Mutations in a nanobody directed at a bacterial DUF2187 family protein

Target, DUF2187 family protein: EILIRREGTTMPEEQPTPPPPVEVGAIVKINAGEDKGEEAKVIAVYTNSVAVELNKMQKNGTLARTVLSHKEYSKK

Starting nanobody (VHH), numbered sequentially along the chain: QVQLQESGGGLVAAGGSLRLSCAASGNTFSRYDFGWYRQAPGKERELVASISTGGRTLYADSVKGRFTISRDNAKNTVYLAMASLKPEDTAVYYCAAVKPLEGDIPMDLEGAYDYWGQGTQVTVSS

Co-folded model of the target and the binder:
């Protein structure tokens, strides 16, 4: 990420961070990969992706997690 | 954009210690989550440790108690202190980074990371 100073360059300062495309806690539908068609809960939002928790119980009693690009899911 | 450069790798005897460094460019270092990954010949790249912007950490079971990840926001550097090294720790070690927008969960999923360093070789002799 490039920080561009107004007074020190010909370019403007970095724009404010855009709002996340989804919020933590949102339910999304997975559109790609082996989990296509499944619903998942967003647990973290990154610049280019989300981490989601699927409704698939693992042996140790925790739910499965995966990463989706912002193009690989849709909001419900 | 973030550029990452690892250093501190080398040859060390089993039982020895090394500290890896990952220098990150830019003045927004404190807003990034970081991870250390490693890849041994013929194996898939795997998580070693990760650290969130808030300082929360996650370790692979194979390194718990032996390795420590840390960050120094003033120096724009992430560290991996490795102790009690075993031949099985031999690998190229990579630093990785991603900028969280919401949530403070250190990521164990390789696909989350947008920026990767070139790697530094660690070789542990028996």
């Amino acid at each position: 990420e490039i920080l561009i100073r107004r007074e020190g360059t010909t370019m403007p300062e970095e724009q404010p961070t855009p709002p996340p495309p989804v919020e933590v806690g949102a339910i999304v539908k997975i559109n790609a990969g082996e989990d296509k068609g499944e619903e998942a809960k967003v647990i973290a939002v990154y610049t280019n992706s989300v981490a989601v928790e699927l409704n698939k119980m693992q042996k140790n009693g925790t739910l499965a997690r995966t990463v989706l690009s912002h193009k690989e899911y849709s909001k419900k | 954009q973030v550029q990452l450069q690892e250093s501190g790798g080398g040859l060390v005897a089993a039982g020895g210690s090394l500290r890896l460094s990952c220098a990150a460019s830019g003045n927004t270092f404190s807003r990034y989550d970081f991870g250390w990954y490693r890849q041994a010949p013929g194996k898939e790249r795997e998580l070693v440790a990760s650290i969130s912007t808030g300082g929360r950490t996650l370790y692979a079971d194979s390194v718990k108690g032996r390795f420590t990840i840390s960050r120094d926001n003033a120096k724009n550097t992430v560290y991996l202190a490795m102790a009690s090294l075993k031949p099985e720790d031999t690998a190229v070690y990579y630093c990785a980074a991603v900028k969280p927008l919401e949530g403070d969960i250190p990521m164990d999923l390789e696909g989350a990371y947008d920026y990767w360093g070139q790697g530094t070789q660690v070789t542990v002799s028996s």

Every structure and effect described here is computed rather than measured, with each outcome resting on how a predicted interface is rated.

1. Mutating binder Asp114 to Thr in CDR3 is predicted to impair binding greatly relative to the starting design, which remains the reference. Asp114 lies against target Asn48 and hydrogen-bonds to it. The candidate has no reliable pose, so its contacts are unknown, but a neutral, branched threonine may be unable to replace the carboxylate.

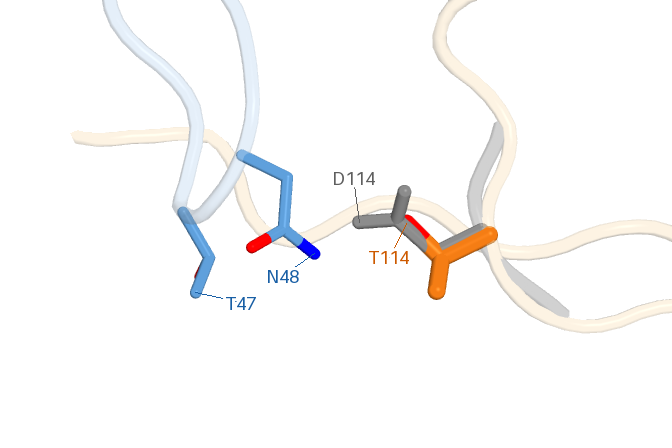
Asp114 to Thr, overlaid on the reference pose near Thr47 and Asn48, with the old side chain gray, the new one orange and target residues blue. Only one of the repeated predictions is pictured each time, with dashes for its possible hydrogen bonds; the text goes by what most predictions agree on, which may be fewer bonds.

2. With Val98 to Phe and Glu102 to Ile, both in CDR3, predicted binding is far weaker, and neither is kept. In the reference, Val98 rests on target Tyr46, while Glu102 lies along target Glu23, Val24 and Val45 and hydrogen-bonds to the Val24 backbone. Isoleucine cannot make that side-chain bond, and phenylalanine may crowd Tyr46. No dependable pose emerges, and the two effects cannot be separated.

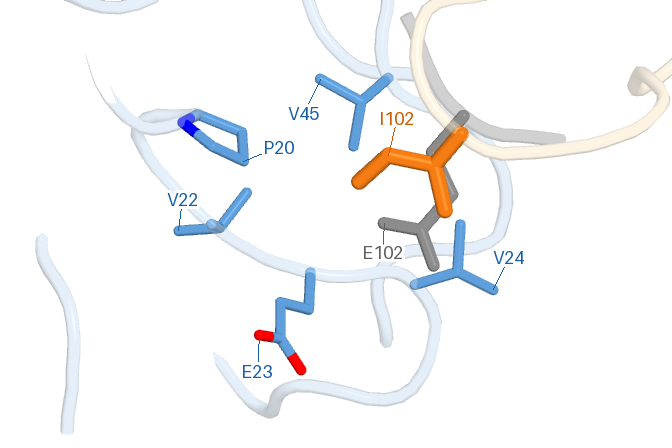
Glu102 to Ile, with target Pro20, Val22, Glu23, Val24 and Val45.

3. The candidate carrying Ile105 to Ala and Leu109 to Met in CDR3 is predicted to bind more weakly and is set aside. Met109 retains the leucine's contacts with target Arg65, Thr66 and Val67. Ala105 only grazes target Tyr46, whereas isoleucine covers target Ile43 and bonds to Tyr46 through its backbone. The pose moves: binder Met107 leaves target Ala51, and binder Lys99 loses one hydrogen bond to target Thr47. New contacts with target Glu14 and Thr17 apparently do not compensate.

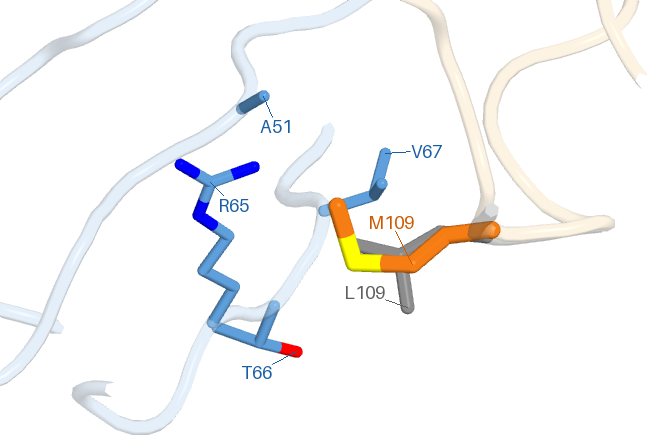
Leu109 to Met, with the old binder overlaid on the new pose beside target Ala51, Arg65, Thr66 and Val67.

4. Gly111 to Val in CDR3 is predicted to impair binding severely, leaving the reference unchanged. The glycine makes only marginal contact with target Val67, and the candidate cannot be placed with confidence. Valine branches at its beta carbon, close to the backbone, and may restrict a loop conformation that glycine permits.

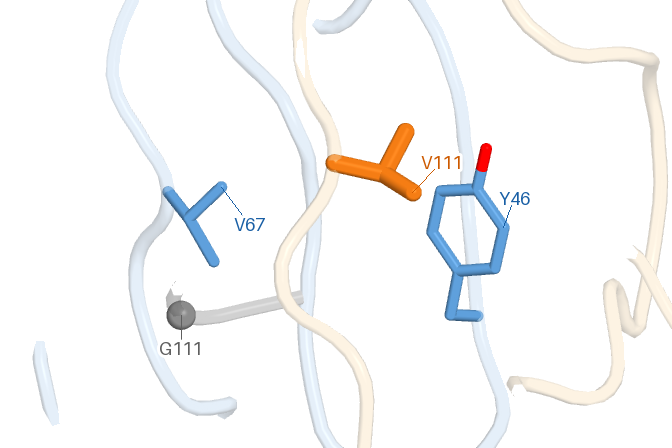
Gly111 to Val, overlaid on the reference pose near target Tyr46 and Val67.

5. For Asp114 to Arg in CDR3, predicted binding is much weaker, and the aspartate stays. A long, positive side chain replaces the short acid bonded to target Asn48, and no reliable pose results. Taken with candidate 1, this suggests that the site needs the length or hydrogen-bond acceptors of aspartate, and that polarity alone is insufficient.

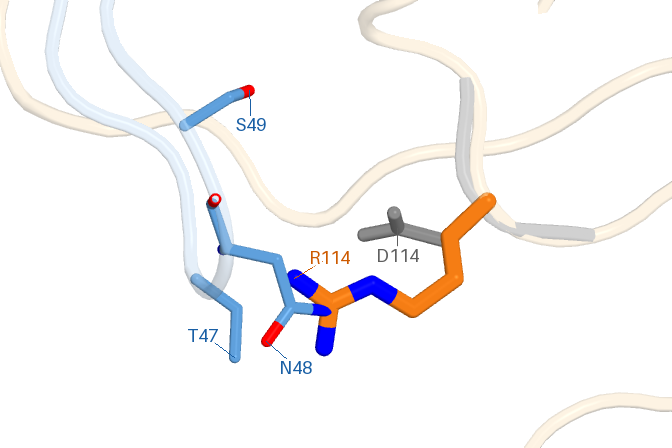
Asp114 to Arg, overlaid on the reference pose near target Thr47, Asn48 and Ser49.

6. Ile105 to Thr in CDR3 is predicted to improve binding, and this candidate becomes the reference. Threonine only brushes target Ile43 and Tyr46, giving up the isoleucine's packing and backbone hydrogen bond. Elsewhere, binder Asp108 gains a salt bridge to target Arg65. The benefit may therefore be indirect, with the smaller, polar residue letting the loop settle differently.

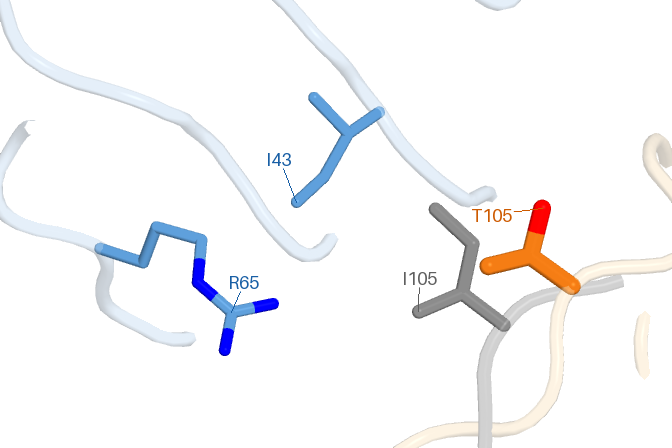
Ile105 to Thr, with target Ile43 and Arg65.

7. Combining Leu101 to Glu with Ala112 to Arg in CDR3 gives far weaker predicted binding, so both are dropped. Leu101 normally nestles among target Pro20, Val45, Tyr46 and Thr47, and Ala112 lies against Tyr46. Both mutations bring charge to closely packed, largely nonpolar sites, where shedding water is costly. Either could be responsible, and the pose is too uncertain to interpret.

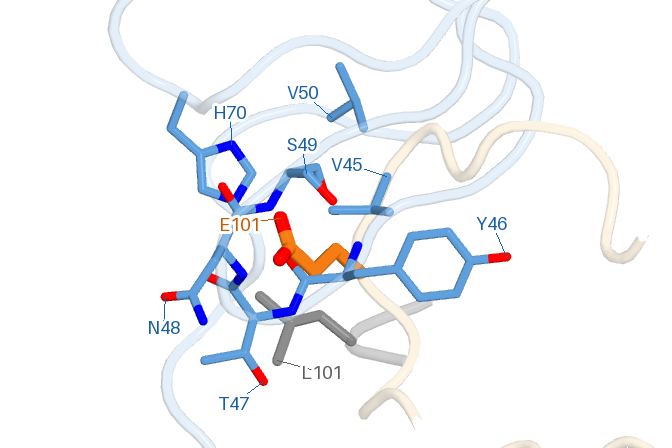
Leu101 to Glu, overlaid on the reference pose beside target residues including Val45, Tyr46, Thr47 and Asn48.

8. Glu102 to Pro together with Gly111 to Thr, both in CDR3, is predicted to impair binding heavily, and the reference stands. Glu102 bonds to the target backbone at Val24 through its side chain and at Val45 through its main chain. Proline has neither a carboxylate nor a backbone NH. Threonine, like valine, puts a beta branch where Gly111 skims target Val67. Without a credible pose, both explanations remain tentative.

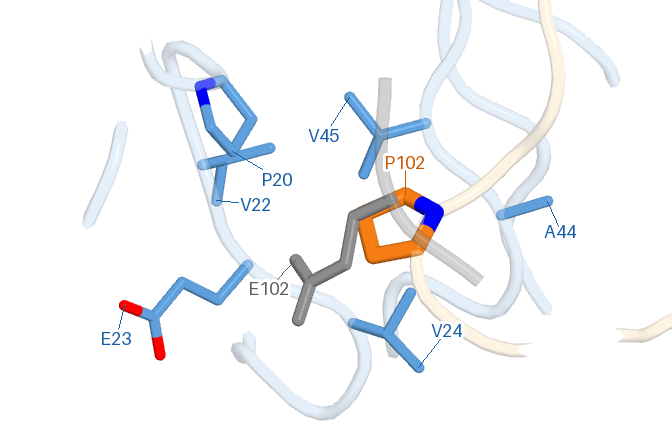
Glu102 to Pro, overlaid on the reference pose near target residues including Glu23, Val24 and Val45.

9. In CDR1, Arg31 to Tyr and Asp33 to Ser yield a candidate predicted to bind more weakly, which is not retained. In the reference, Arg31 and Asp33 just reach target Thr17 and Tyr46, respectively. Tyr31 instead lies against target Glu14, as does binder Thr28, while Ser33 has no consistent partner. The added contact brings no net benefit, and these peripheral changes do not clearly explain the loss.

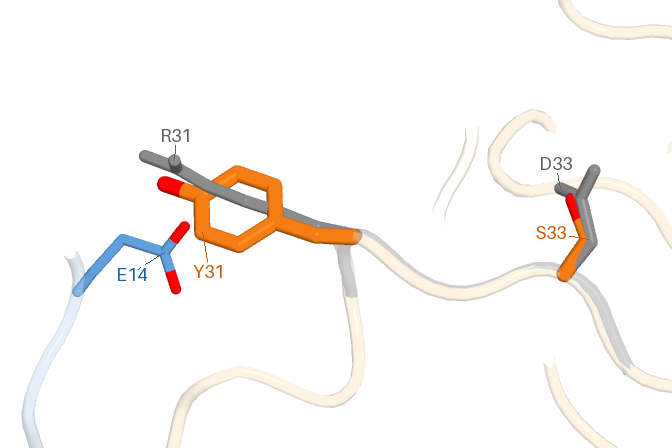
Arg31 to Tyr and Asp33 to Ser, with the old binder overlaid on the new pose near target Glu14.

10. Predicted binding is much weaker with Thr105 to Val and Met107 to Trp in CDR3, and neither is carried forward. Met107 fits against target Tyr46 and Ala51, but tryptophan finds no stable contact, and Val105 merely grazes Tyr46. The binder shifts, losing the salt bridge from its Asp108 to target Arg65 and a hydrogen bond from its Lys99 backbone to target Thr47. The rigid indole may be too bulky, although the valine could also contribute.

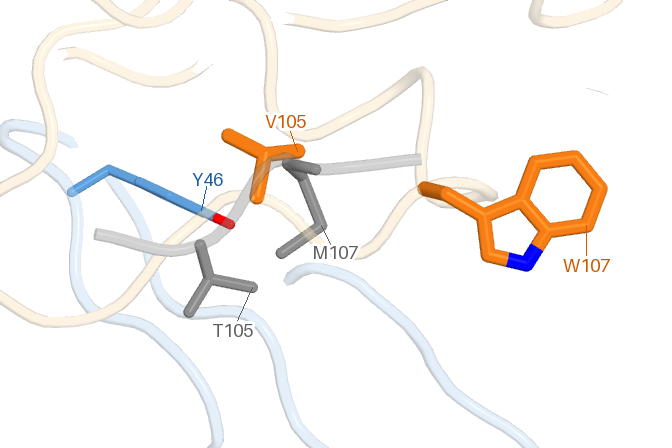
Met107 to Trp and Thr105 to Val, with the old binder overlaid on the new pose near target Tyr46.

11. Ser52 to Thr in CDR2 is predicted to improve binding and joins Thr105 in the new reference. Neither serine nor threonine touches the target consistently, so the contacts do not account for the gain. An effect of the extra methyl group on the nanobody's own loops is conceivable.

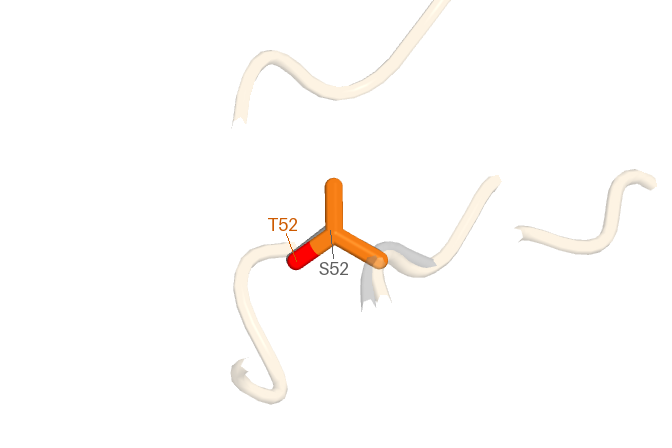
Ser52 to Thr, with the old binder overlaid on the new pose and no target residue near enough to draw.

12. Arg56 to Ser in CDR2 leaves predicted binding essentially unchanged, and the reference keeps its arginine. Neither side chain has a lasting contact with the target, which probably explains why removing a large, charged group matters so little.

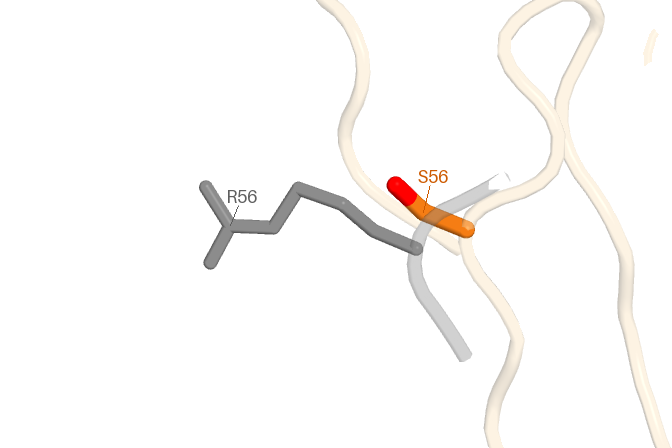
Arg56 to Ser, with no target residue close enough to be shown.

13. A candidate with Pro100 to Leu and Gly111 to Glu in CDR3 is predicted to bind more tightly and takes over as the reference. Leu100 rests on target Tyr46, as proline does, and Glu111 turns a glancing contact with target Val67 into packing. Three contacts disappear, from binder Leu101, Met107 and Asp108 to target Pro18, Tyr46 and Arg65, respectively, so that salt bridge is evidently dispensable. Neither mutation can be credited alone. Glutamate lacks a beta branch, however, and its acceptance suggests that shape matters more than size at position 111.

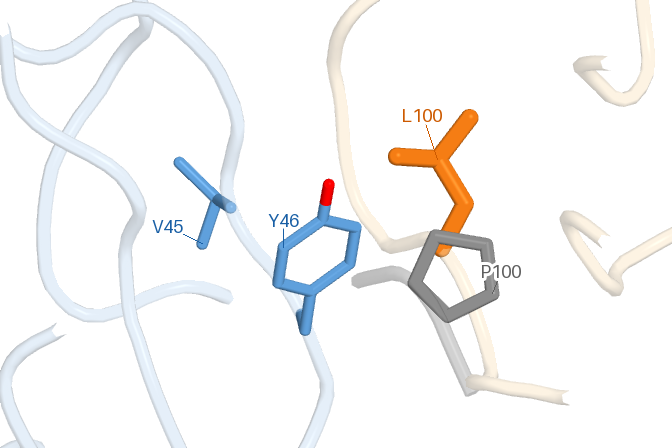
Pro100 to Leu, with target Val45 and Tyr46.

14. Leu101 to His and Leu109 to His in CDR3 are together predicted to impair binding and are not adopted. His101 keeps the backbone pairing with target Val45 and adds a hydrogen bond to target Thr47, but no longer covers target Pro20. His109 stays on target Arg65, Thr66 and Val67 and bonds to the Arg65 backbone. Binder Ala112 replaces Glu111 against Val67. The new hydrogen bonds seem not to repay the loss of nonpolar surface at one or both sites.

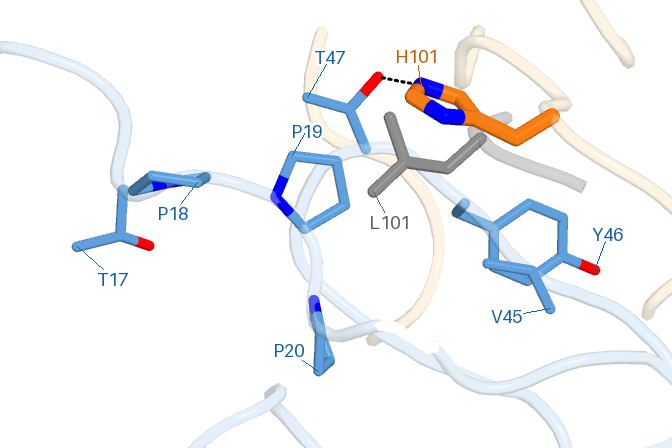
Leu101 to His, with target Thr17 to Pro20 and Val45 to Thr47.

15. With Leu100 to Tyr and Leu101 to Glu in CDR3, the nanobody is predicted to bind far more weakly, so both leucines stay. Neither new residue holds a contact, whereas the leucines together cover target Pro20, Val45, Tyr46 and Thr47. The pose changes, and binder Glu102, Ala112 and Asp114 lose their interactions with target Val24, Tyr46 and Asn48, respectively. Glu101 is shared with candidate 7, making charge here a plausible cause, though it is never tested alone.

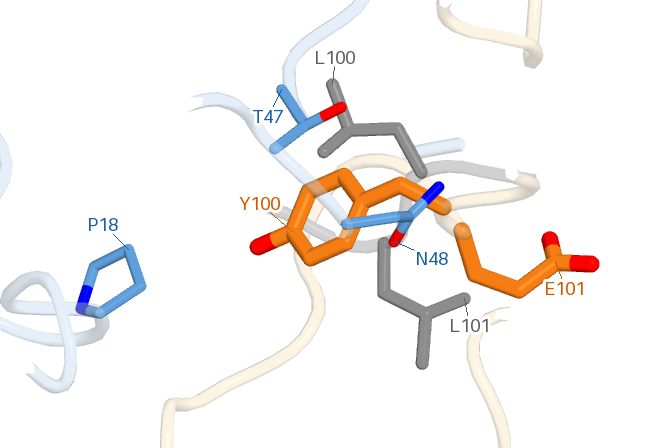
Leu101 to Glu and Leu100 to Tyr, with the old binder overlaid on the new pose near target Pro18, Thr47 and Asn48.

16. Glu102 to Tyr paired with Met107 to Phe in CDR3 is predicted to impair binding sharply, and the pair is discarded. Phe107 preserves the methionine's contact with target Ala51. Tyr102 still pairs with target Val45, but loses the packing on target Glu23 and Val24 and the hydrogen bond to the Val24 backbone. This points toward the glutamate as the important loss, without excluding a cost from phenylalanine.

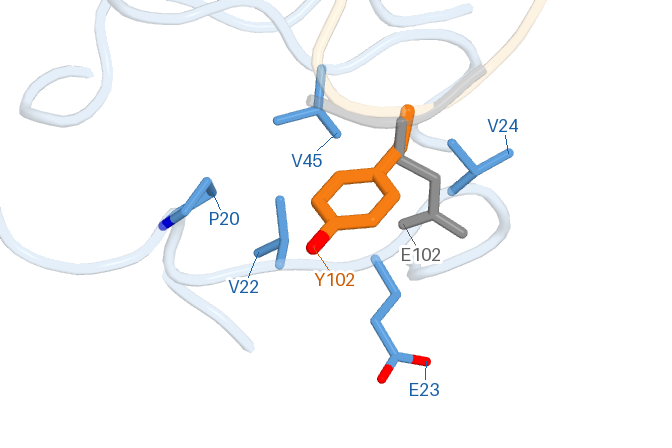
Glu102 to Tyr, with target Pro20, Val22, Glu23, Val24 and Val45.

17. Predicted binding is about the same after Lys99 to His and Leu101 to Met in CDR3, and the reference is retained. His99 maintains the backbone pairing with target Thr47 and exchanges the lysine's hydrogen bond to target Thr17 for bonding and packing at Thr47. Met101 reproduces the leucine's contacts with target Pro20, Val45, Tyr46 and Thr47, consistent with a site that accepts flexible, nonpolar side chains.

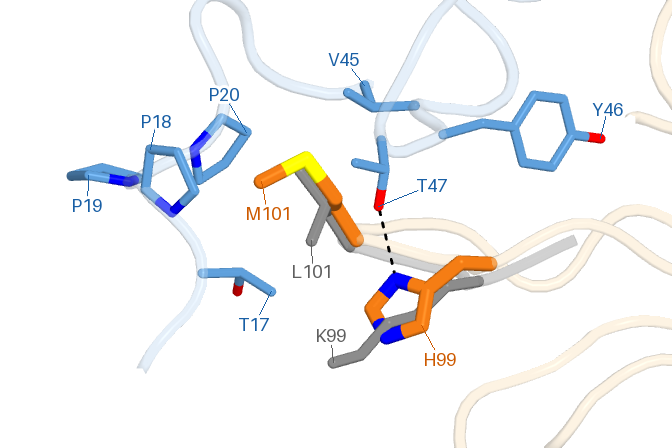
Leu101 to Met and Lys99 to His, with target Thr17 to Pro20 and Val45 to Thr47.

The best design overall is candidate 13, which carries Ser52 to Thr, Pro100 to Leu, Ile105 to Thr and Gly111 to Glu. Its interface is modelled with confidence, and its predicted binding is far stronger than that of the starting nanobody.

Final sequence: QVQLQESGGGLVAAGGSLRLSCAASGNTFSRYDFGWYRQAPGKERELVASITTGGRTLYADSVKGRFTISRDNAKNTVYLAMASLKPEDTAVYYCAAVKLLEGDTPMDLEEAYDYWGQGTQVTVSS

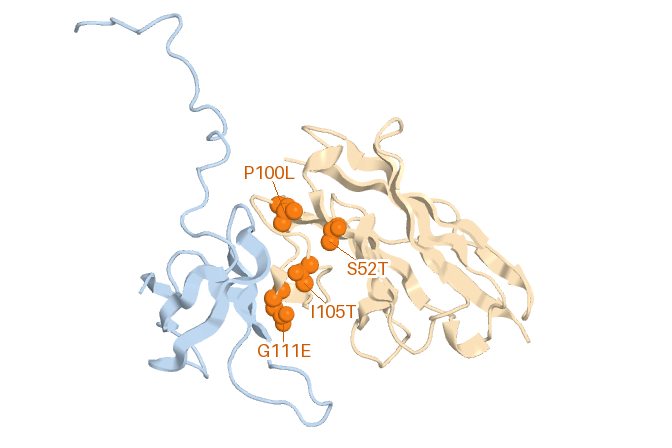
The whole final complex, with the target pale blue, the binder pale orange and side chains that differ from the start as orange spheres.

The predictions favor a CDR3 that pairs its backbone with the target, through binder positions 101 and 102 at target Val45 and position 99 at target Thr47. Aliphatic side chains surround target Tyr46: Val98, Leu100, Ala112 and, at 101, leucine or methionine. Binder Met107 covers target Ala51, Leu109 covers target Arg65 to Val67, and Glu111 adds contact with Val67. Two binder acids appear to anchor the loop, Glu102 at the target Val24 backbone and Asp114 at target Asn48. Threonine is favored at 52 and 105 despite little or no direct contact.

The predictions disfavor replacing either anchoring acid, placing charged or polar residues at 101, and beta branching at 111. Aromatic residues at 98, 100 and 107 and arginine at 112 also warrant caution. Of these warnings, only those for Asp114 and for valine at 111 rest on single mutations; the others are inferred from pairs.